# A minibinder against a Brucella hydrolase

Look first at a phenylalanine on a helix of our target, an SGNH/GDSL hydrolase family protein from Brucella. Two strands of our 88-residue minibinder meet its ring, while another strand pairs with a target strand nearby. The structures here are computed, so every effect on binding is a prediction rather than a measurement.

Here is the target: MVSIARDQGKQTVLLEPNPVSKPPRQAVLPYYVEALNNAAVLEGVRIVKHFAVITSLDKWEAGLSDGVHPGDEMYIAKAKREFSTVAEIIRQKL

And here is the starting binder: QPSSPLVKLVYNLYDRNGRLLQSVEVPEYGDGGDDEDFFRIRAVVFDDSVFDKDEDGEPYDELVLEQNIVDSNGNVRRTFVPRPRRRQ

Computed backbone of the complex, before any changes:
Amino acid sequence: MVSIARDQGKQTVLLEPNPVSKPPRQAVLPYYVEALNNAAVLEGVRIVKHFAVITSLDKWEAGLSDGVHPGDEMYIAKAKREFSTVAEIIRQKL
Amino acid sequence: QPSSPLVKLVYNLYDRNGRLLQSVEVPEYGDGGDDEDFFRIRAVVFDDSVFDKDEDGEPYDELVLEQNIVDSNGNVRRTFVPRPRRRQ
């Protein structure tokens, strides 16, 4: 998918998911994130580290509204992290 | 009253004159009962053409990125700077 977007004259930035606190997705998600990061390296595509950053925070589970979806504070933090990366890529391309 | 949940980010890319060049939406996973939707790859994808030349064949010397955080009713709950159409 990523290579197809690049072949069509697209600039792609991959996004890690936020972590979740409900099994079984909680247990599976780190492996998905590892695979996504490996794909980003292979394709030479930037990736925004939402999972890595959020899981490093104390009591990050409280930021989820229902154990899966980010509440407002987590969502805004994700938005800021994405903005920083996207803005940098655009500046580098000028 | 309780606010509507945040559901997407909108990235707007402008030239130095405030002309909108490209708008890209990145939806957050909305309801997400099933694994297929939950594990769908999320990405911010721009058309590269905005980085080459304007319609007159001149290179862009300035581009401005705006990010809007949008709730389920379509209301913009927060905008990140800079927004070149509004001077601080």
């Amino acid at each position: 998918m990523v290579s197809i977007a690049r072949d069509q004259g697209k600039q792609t930035v991959l996004l890690e998911p936020n972590p979740v606190s409900k099994p079984p997705r909680q247990a599976v998600l780190p492996y998905y994130v590892e695979a996504l990061n490996n794909a980003a390296v292979l394709e030479g595509v930037r990736i925004v580290k939402h999972f890595a950053v959020i899981t490093s925070l104390d009591k990050w589970e409280a930021g989820l509204s229902d154990g899966v979806h980010p509440g407002d504070e987590m969502y805004i933090a994700k938005a800021k992290r994405e903005f920083s990366t996207v803005a940098e890529i655009i500046r580098q391309k000028l | 009253q309780p606010s509507s949940p945040l559901v997407k980010l909108v990235y707007n890319l402008y030239d130095r004159n405030g002309r909108l060049l490209q708008s890209v939406e990145v939806p957050e996973y909305g309801d997400g009962g099933d694994d297929e939707d939950f594990f769908r790859i999320r990405a911010v994808v721009f058309d590269d053409s905005v980085f080459d030349k304007d319609e007159d064949g001149e290179p862009y010397d300035e581009l401005v990125l705006e990010q809007n955080i949008v709730d389920s009713n379509g209301n913009v709950r927060r905008t990140f700077v800079p927004r070149p159409r509004r001077r601080q």

Each candidate makes replacements in the binder and is compared with the best design so far, initially this one.

## The paired strands

We begin with Ile41Pro+Arg42Lys, which, modelled with the target, seems no different as a binder. Proline takes over the loop's contact with target Leu36. Lysine, like arginine, lies against target Leu15 and hydrogen-bonds to it backbone to backbone, a link that needs no particular side chain. We keep the starting design.

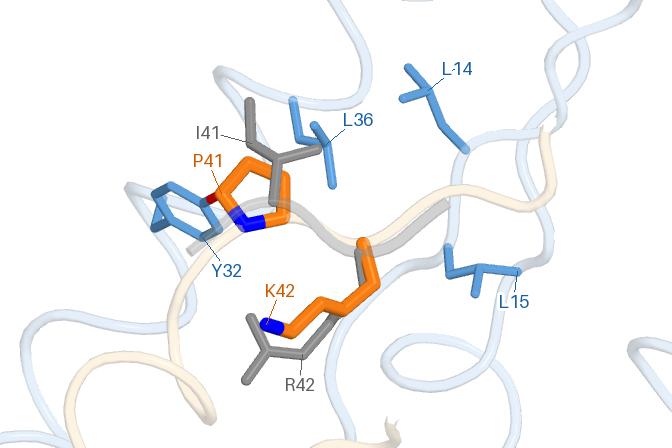
Ile41Pro+Arg42Lys near target Leu15 and Leu36, with old side chains gray, new ones orange and target residues blue. Throughout, dashed lines are the polar contacts of just the one model drawn; some don't hold up in repeat predictions, and the text doesn't count them.

Per the model, Leu9Arg+Val44Phe probably leaves recognition intact. Arginine, on the binder's first strand, gains a salt bridge to target Glu82 but approaches the like charge of target Lys78, so the effects may cancel. Phenylalanine preserves the backbone pairing with target Val13 and the contact with Val86, trading Leu15 for Val13 as a packing partner.

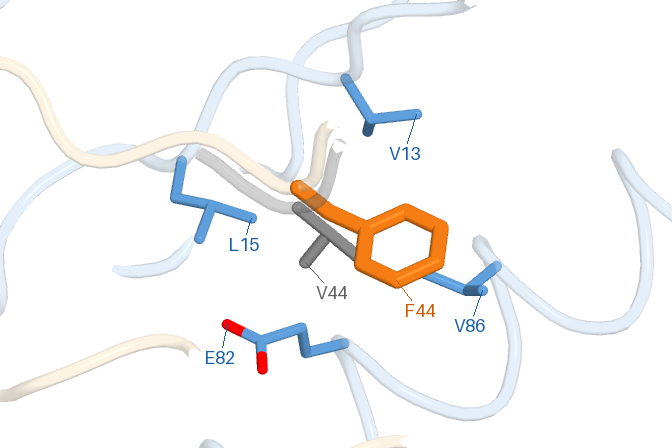
Val44Phe beside target Val13, Leu15 and Val86.

When Val44Pro+Ser49Tyr is modelled, the complex is greatly destabilized. The binder adopts another pose, with position 44 losing steady contact and Tyr49, in a binder helix, meeting target Phe83. Proline has no backbone NH to donate, so it plausibly breaks the pairing with target Val13, although tyrosine may contribute.

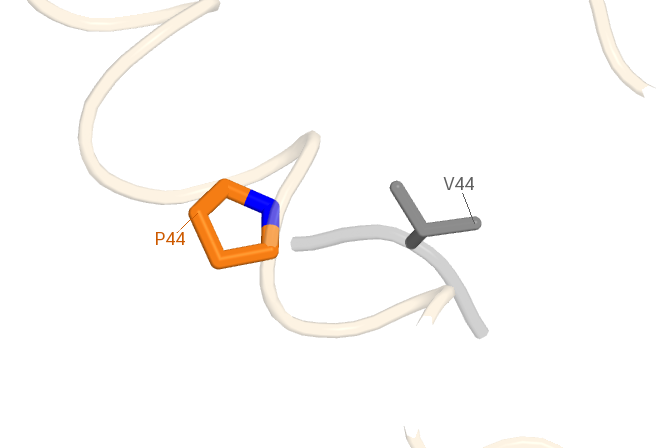
Val44Pro in superposed models, with no target residue near enough to draw.

## The helical face and the rim

Leu6Glu+Leu65Arg shows sharply reduced predicted binding. The model finds no reliable placement for this candidate. Binder Leu6 ordinarily rests on target Asp72 and Tyr75, and Leu65 on target Phe83, Val86, Ala87 and Ile90. A negative charge beside aspartate could be costly, as could a positive one in that greasy patch.

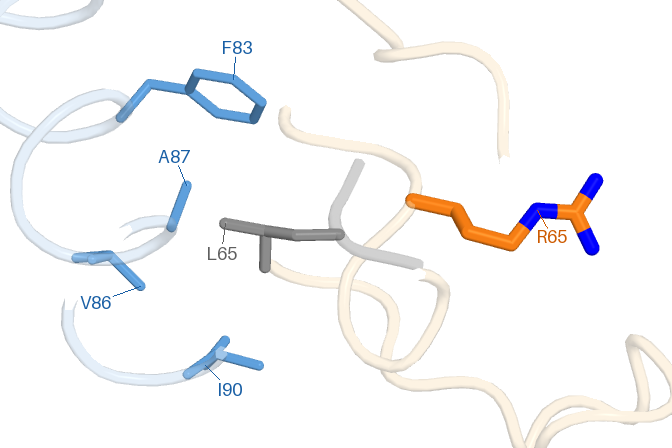
Leu65Arg overlaid on the earlier pose, by target Phe83, Val86, Ala87 and Ile90.

If the binder is given Asp35Gly+Arg77Met, it is predicted to bind no differently. The replacements remove salt bridges to target Arg25 and Asp72, respectively. Water competes well for exposed charges, which may be why these pairs seem dispensable.

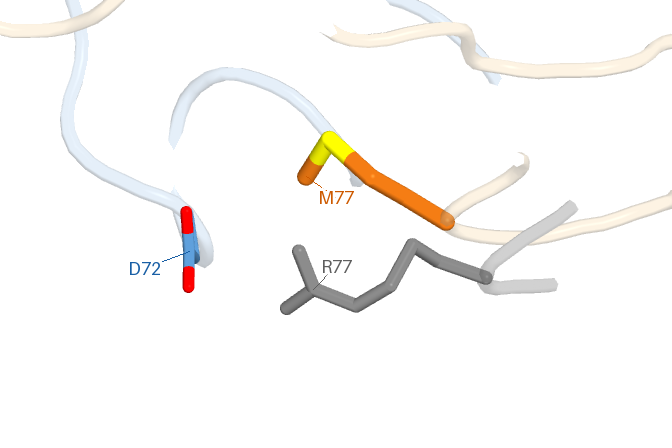
Arg77Met beside target Asp72.

The modelled Leu13Met+Ile41Val variant appears to bind about as well as the best design so far. Methionine inherits the first strand's contact with target Ile90, while valine keeps target Leu36 and adds Val2. Both are exchanges between nonpolar side chains.

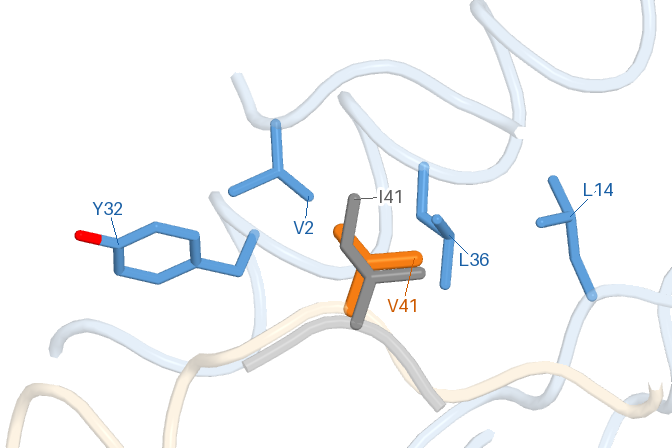
Ile41Val among target Val2, Leu14, Tyr32 and Leu36.

The model suggests that Leu13Ile+Ala43Val also leaves recognition intact. Isoleucine still meets target Ile90. On the pairing strand, valine reaches target Thr12 as well as Leu14, but binder Val44 loses target Val86. Extra contact in one place need not improve the whole.

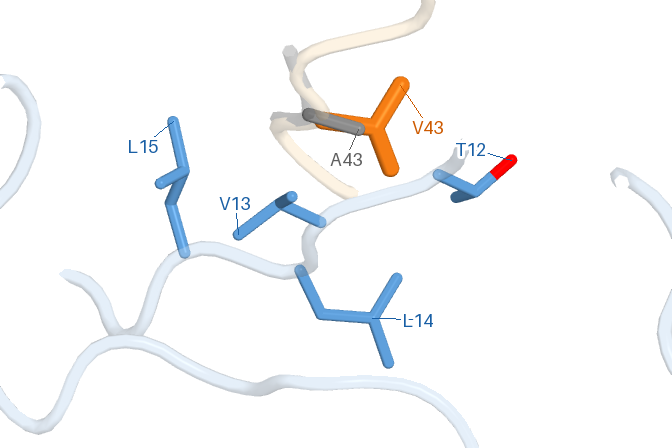
Ala43Val facing target Thr12 through Leu15.

## Around the target's Ile90 and Phe83

With Val45Pro+Phe46Trp, the modelled complex is destabilized. Proline gives up valine's packing against target Lys10 and Thr12, only grazing the strand. Tryptophan keeps the backbone bond to target Gln11 but leaves Ile90, touching Val13 and Ile89 instead. Either a strained strand or an oversized ring could be responsible.

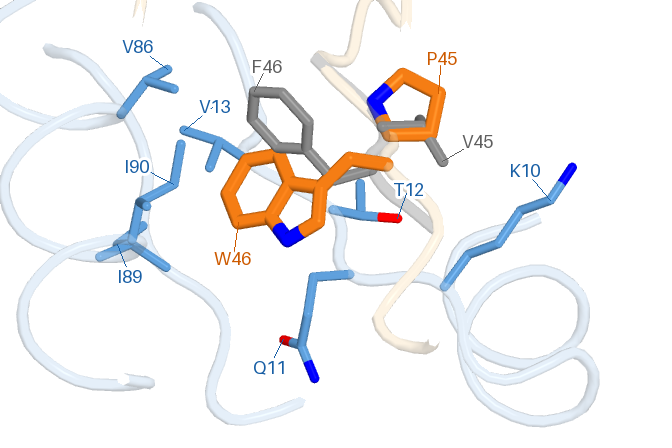
Val45Pro+Phe46Trp near target Lys10 through Val13, Val86, Ile89 and Ile90.

Glu62Leu+Phe80Trp shows reduced binding in the prediction. Binder position 62 loses a faint contact with target Leu94. On the neighbouring binder strand, tryptophan keeps target Phe83 but loses Lys80. These modest changes do not clearly explain the decline.

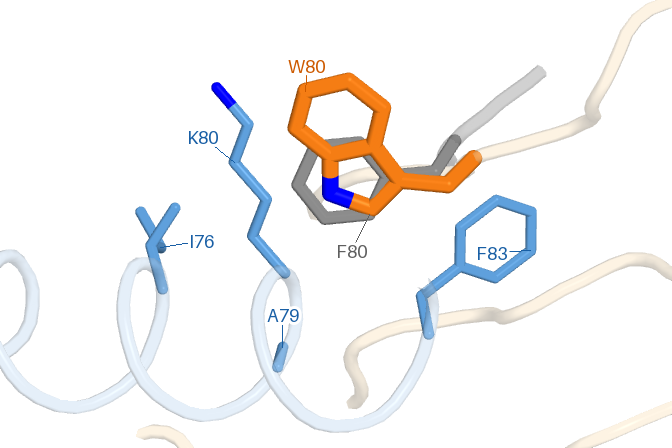
Phe80Trp beside target Lys80 and Phe83.

Give the binder Asp48Glu+Phe51Glu, and it is predicted to bind worse. Both sit in its second helix. Glu48 adds a hydrogen bond to target Gln11, but Glu51 abandons phenylalanine's packing against target Ile90 and Lys93. Binder Leu63 and Leu65 also lose Ile90, so reduced nonpolar cover may outweigh the new bond.

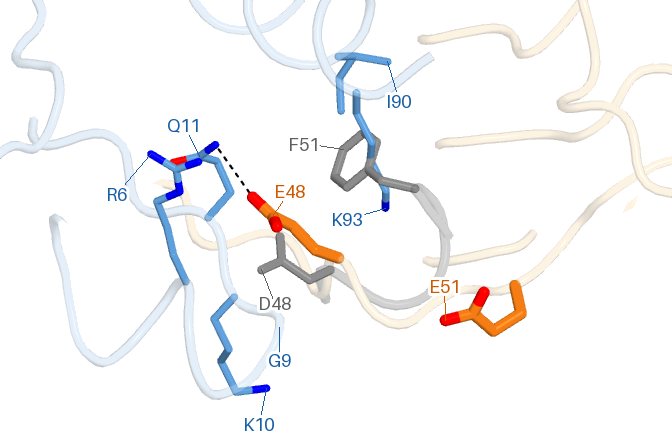
Asp48Glu+Phe51Glu near target Gly9, Gln11, Ile90 and Lys93.

In the model, Phe46Glu+Gln67Glu is seemingly a far weaker binder. No trustworthy pose emerges. Binder Phe46 normally covers target Val86 and Ile90, while Gln67 lies against target Phe83 and hydrogen-bonds to the backbone of Ala79. Glutamate puts charge on both nonpolar surfaces and lacks glutamine's hydrogen-bond donor, so either replacement could hurt.

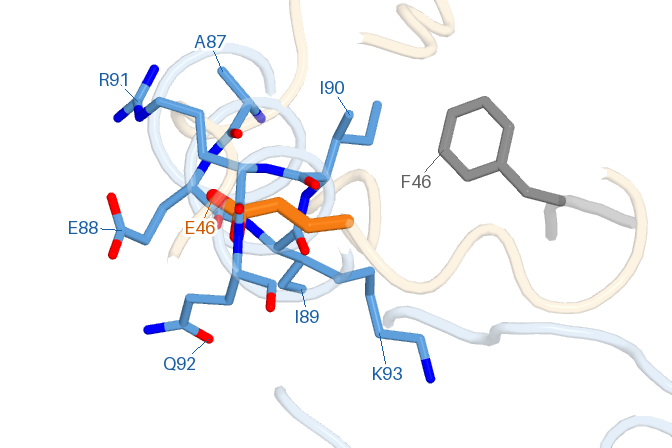
Phe46Glu overlaid on the earlier pose, near target Ala87 through Lys93.

According to the model, Asp48Gln+Phe80Glu probably leaves recognition intact. Glutamine retains the backbone bond to target Gly9 and adds a hydrogen bond to Gln11. Glutamate still touches target Phe83, so binder position 80 apparently needs no aromatic ring. It loses target Lys80, as tryptophan did, making that loss a poor explanation for the earlier decline.

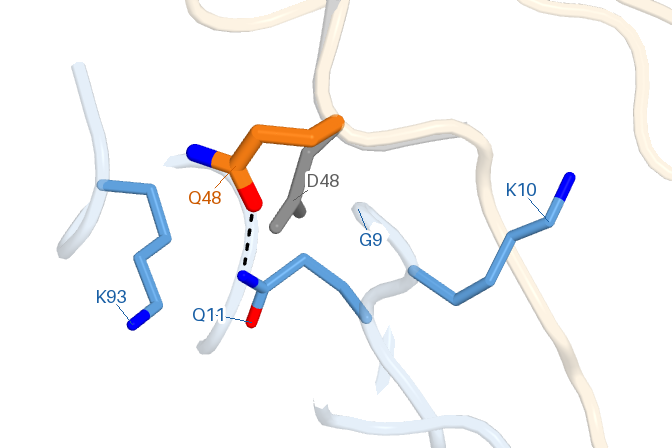
Asp48Gln beside target Gly9, Lys10, Gln11 and Lys93.

When Phe51Ile+Pro84Leu is modelled, the complex is stabilized. Isoleucine only brushes target Ile90, where phenylalanine packed firmly. But on the binder's last strand, leucine lies against target Ala87 and Ile90, where proline had no steady contact. Binder Asp52 also gains a salt bridge to target Lys93. The new nonpolar packing is a plausible cause, though neither replacement is tested alone. We carry both forward as the best design so far.

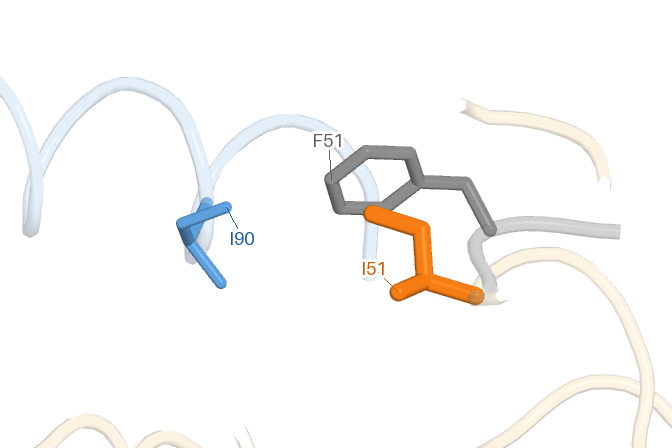
Phe51Ile in superposed models, beside target Ile90.

## Where strand meets helix

Against this new reference, Phe46Tyr+Leu65Phe shows reduced predicted binding. Tyrosine keeps the backbone bond to target Gln11 and the contact with Ile90, but loses Val86. Phe65 adds target Ile90 to leucine's partners, while binder Tyr11 loses target Val86. Perhaps the larger side chains crowd this patch, or the hydroxyl suits it poorly.

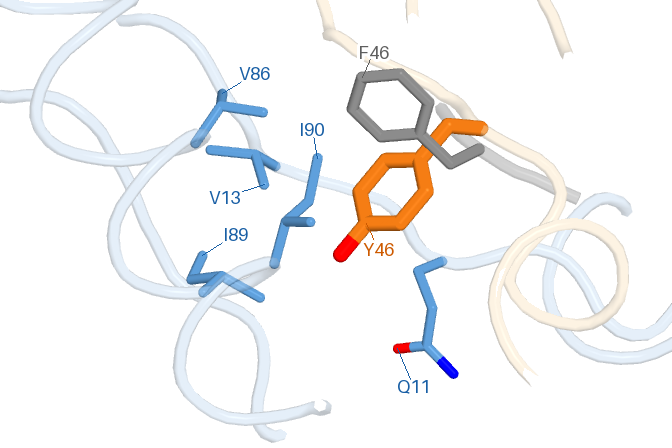
Phe46Tyr among target Gln11, Val13, Val86, Ile89 and Ile90.

With Asp31Glu+Val44Thr, the binder is expected to bind worse. Loop position 31 just skims target His69 either way. Threonine, though shaped like valine, loses the pairing with target Val13 and the packing on Leu15 and Val86. Since phenylalanine was tolerated here, polarity seems a likelier problem than size.

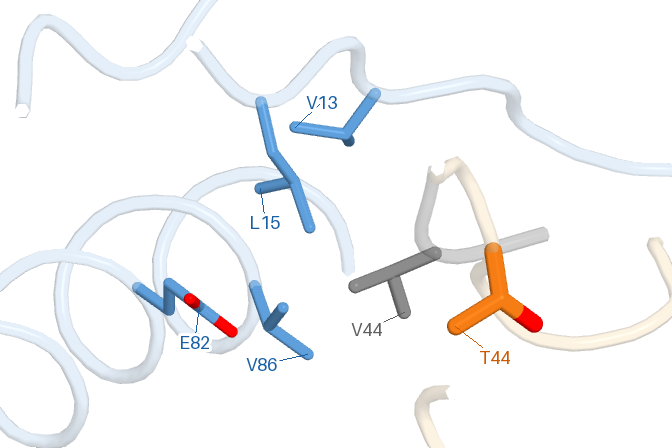
Val44Thr beside target Val13, Leu15 and Val86.

Modelled with the target, Phe46Leu+Pro82Ala is seemingly a stronger binder. Leucine preserves the backbone bond to target Gln11 and the contact with Ile90. It loses Val86, as tyrosine did, so that loss alone need not be harmful. On the last strand, alanine meets target Phe83, which proline no longer steadily touched, and binder Leu65 regains target Ile90. Smaller side chains may let the surfaces settle together, but we cannot divide the credit. Both replacements join the best design so far.

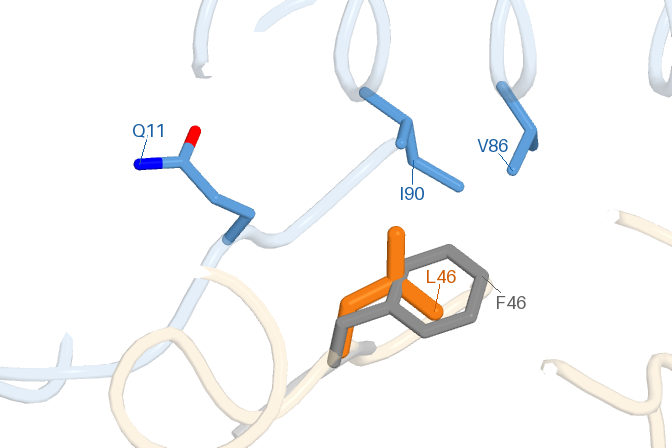
Phe46Leu beside target Gln11, Val86 and Ile90.

## The edges of the site

Per the model, Val7Leu+Ile69Val probably leaves recognition intact. On the first strand, position 7 loses its backbone hydrogen bond to target Tyr75. The shorter Val69 keeps Tyr75 but lets go of target Ile76 and Ala79. This end of the interface apparently has some slack.

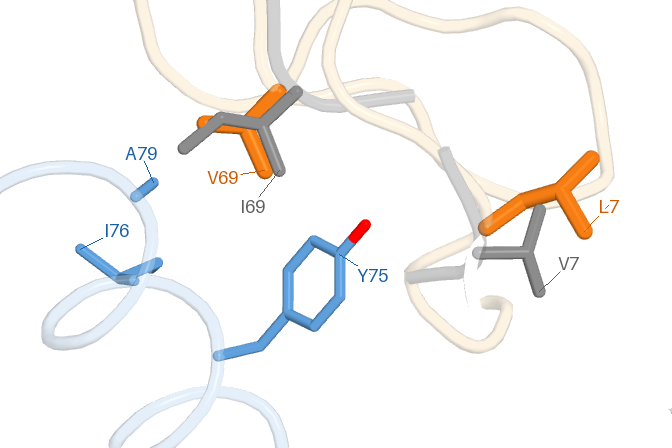
Val7Leu+Ile69Val around target Tyr75, Ile76 and Ala79.

When Ile41Glu+Gln67Met is modelled, the complex is essentially unaffected. Glutamate keeps target Val2 and Leu36 while losing Ile4. Methionine still lies against target Ala79 and Phe83 without glutamine's hydrogen bond. That bond seems optional, so the earlier trouble with Phe46Glu+Gln67Glu more likely involves charge.

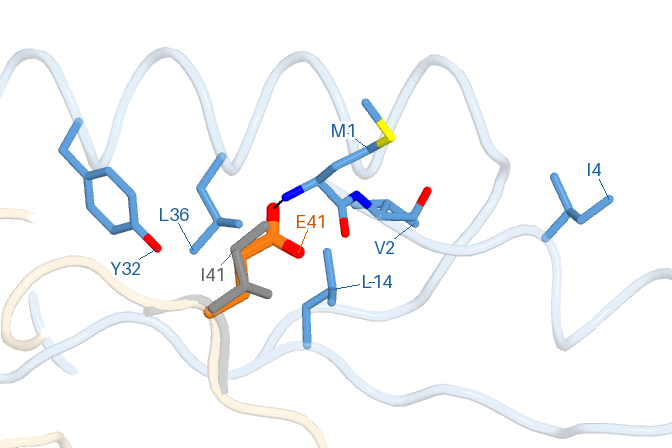
Ile41Glu near target Val2, Ile4 and Leu36.

Asp52Thr+Arg86Lys shows about the same predicted binding. Threonine gives up the salt bridge to target Lys93, and lysine, in the binder's tail, takes over arginine's contact with target Leu94. Again a charge pair seems to matter little, and we keep neither replacement.

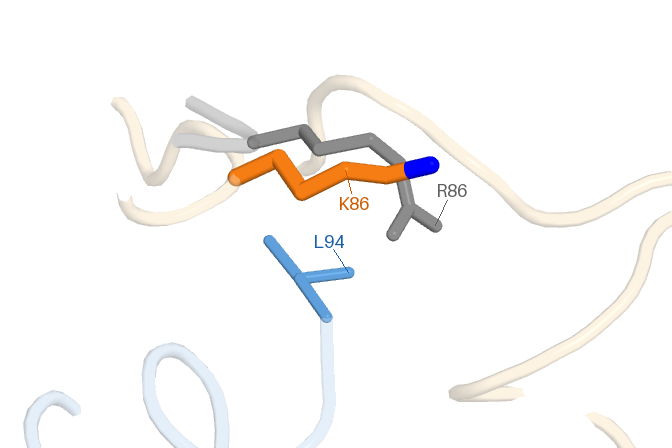
Arg86Lys beside target Leu94.

## What this surface asks for

The best design overall carries Phe46Leu+Phe51Ile+Pro82Ala+Pro84Leu. It is predicted to bind better than the start, and its modelled interface is a confident one.

Here is its sequence: QPSSPLVKLVYNLYDRNGRLLQSVEVPEYGDGGDDEDFFRIRAVVLDDSVIDKDEDGEPYDELVLEQNIVDSNGNVRRTFVARLRRRQ

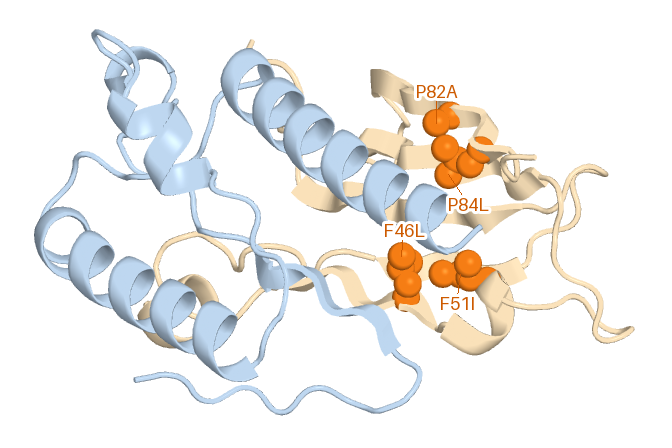
The final complex, with the target pale blue, the binder pale orange and side chains that differ from the start as orange spheres.

The predictions favor a binder that pairs its backbone with the target's edge, using binder positions 42, 44, 46 and 48 against target Leu15, Val13, Gln11 and Gly9. Position 44 appears to need a nonpolar side chain, with valine and phenylalanine both accepted. At 46, leucine features in the best design, while tyrosine, tryptophan and glutamate appear only in candidates predicted to be weaker.

They also favor close nonpolar cover of target Phe83, Val86, Ala87 and Ile90, with leucine at binder positions 65 and 84, alanine at 82, isoleucine nearby at 51, and an uncharged side chain at 67. Binder Phe38 and Phe39 supply further packing around target Leu29, though neither is varied. Position 41 and the salt bridges tested at the rim look forgiving.

Because the replacements come in pairs, each preference is an inference. Still, the predictions argue against proline at binder positions 44 and 45, against charge at 46, 51 and 65, and against enlarging the side chains at 46 and 65.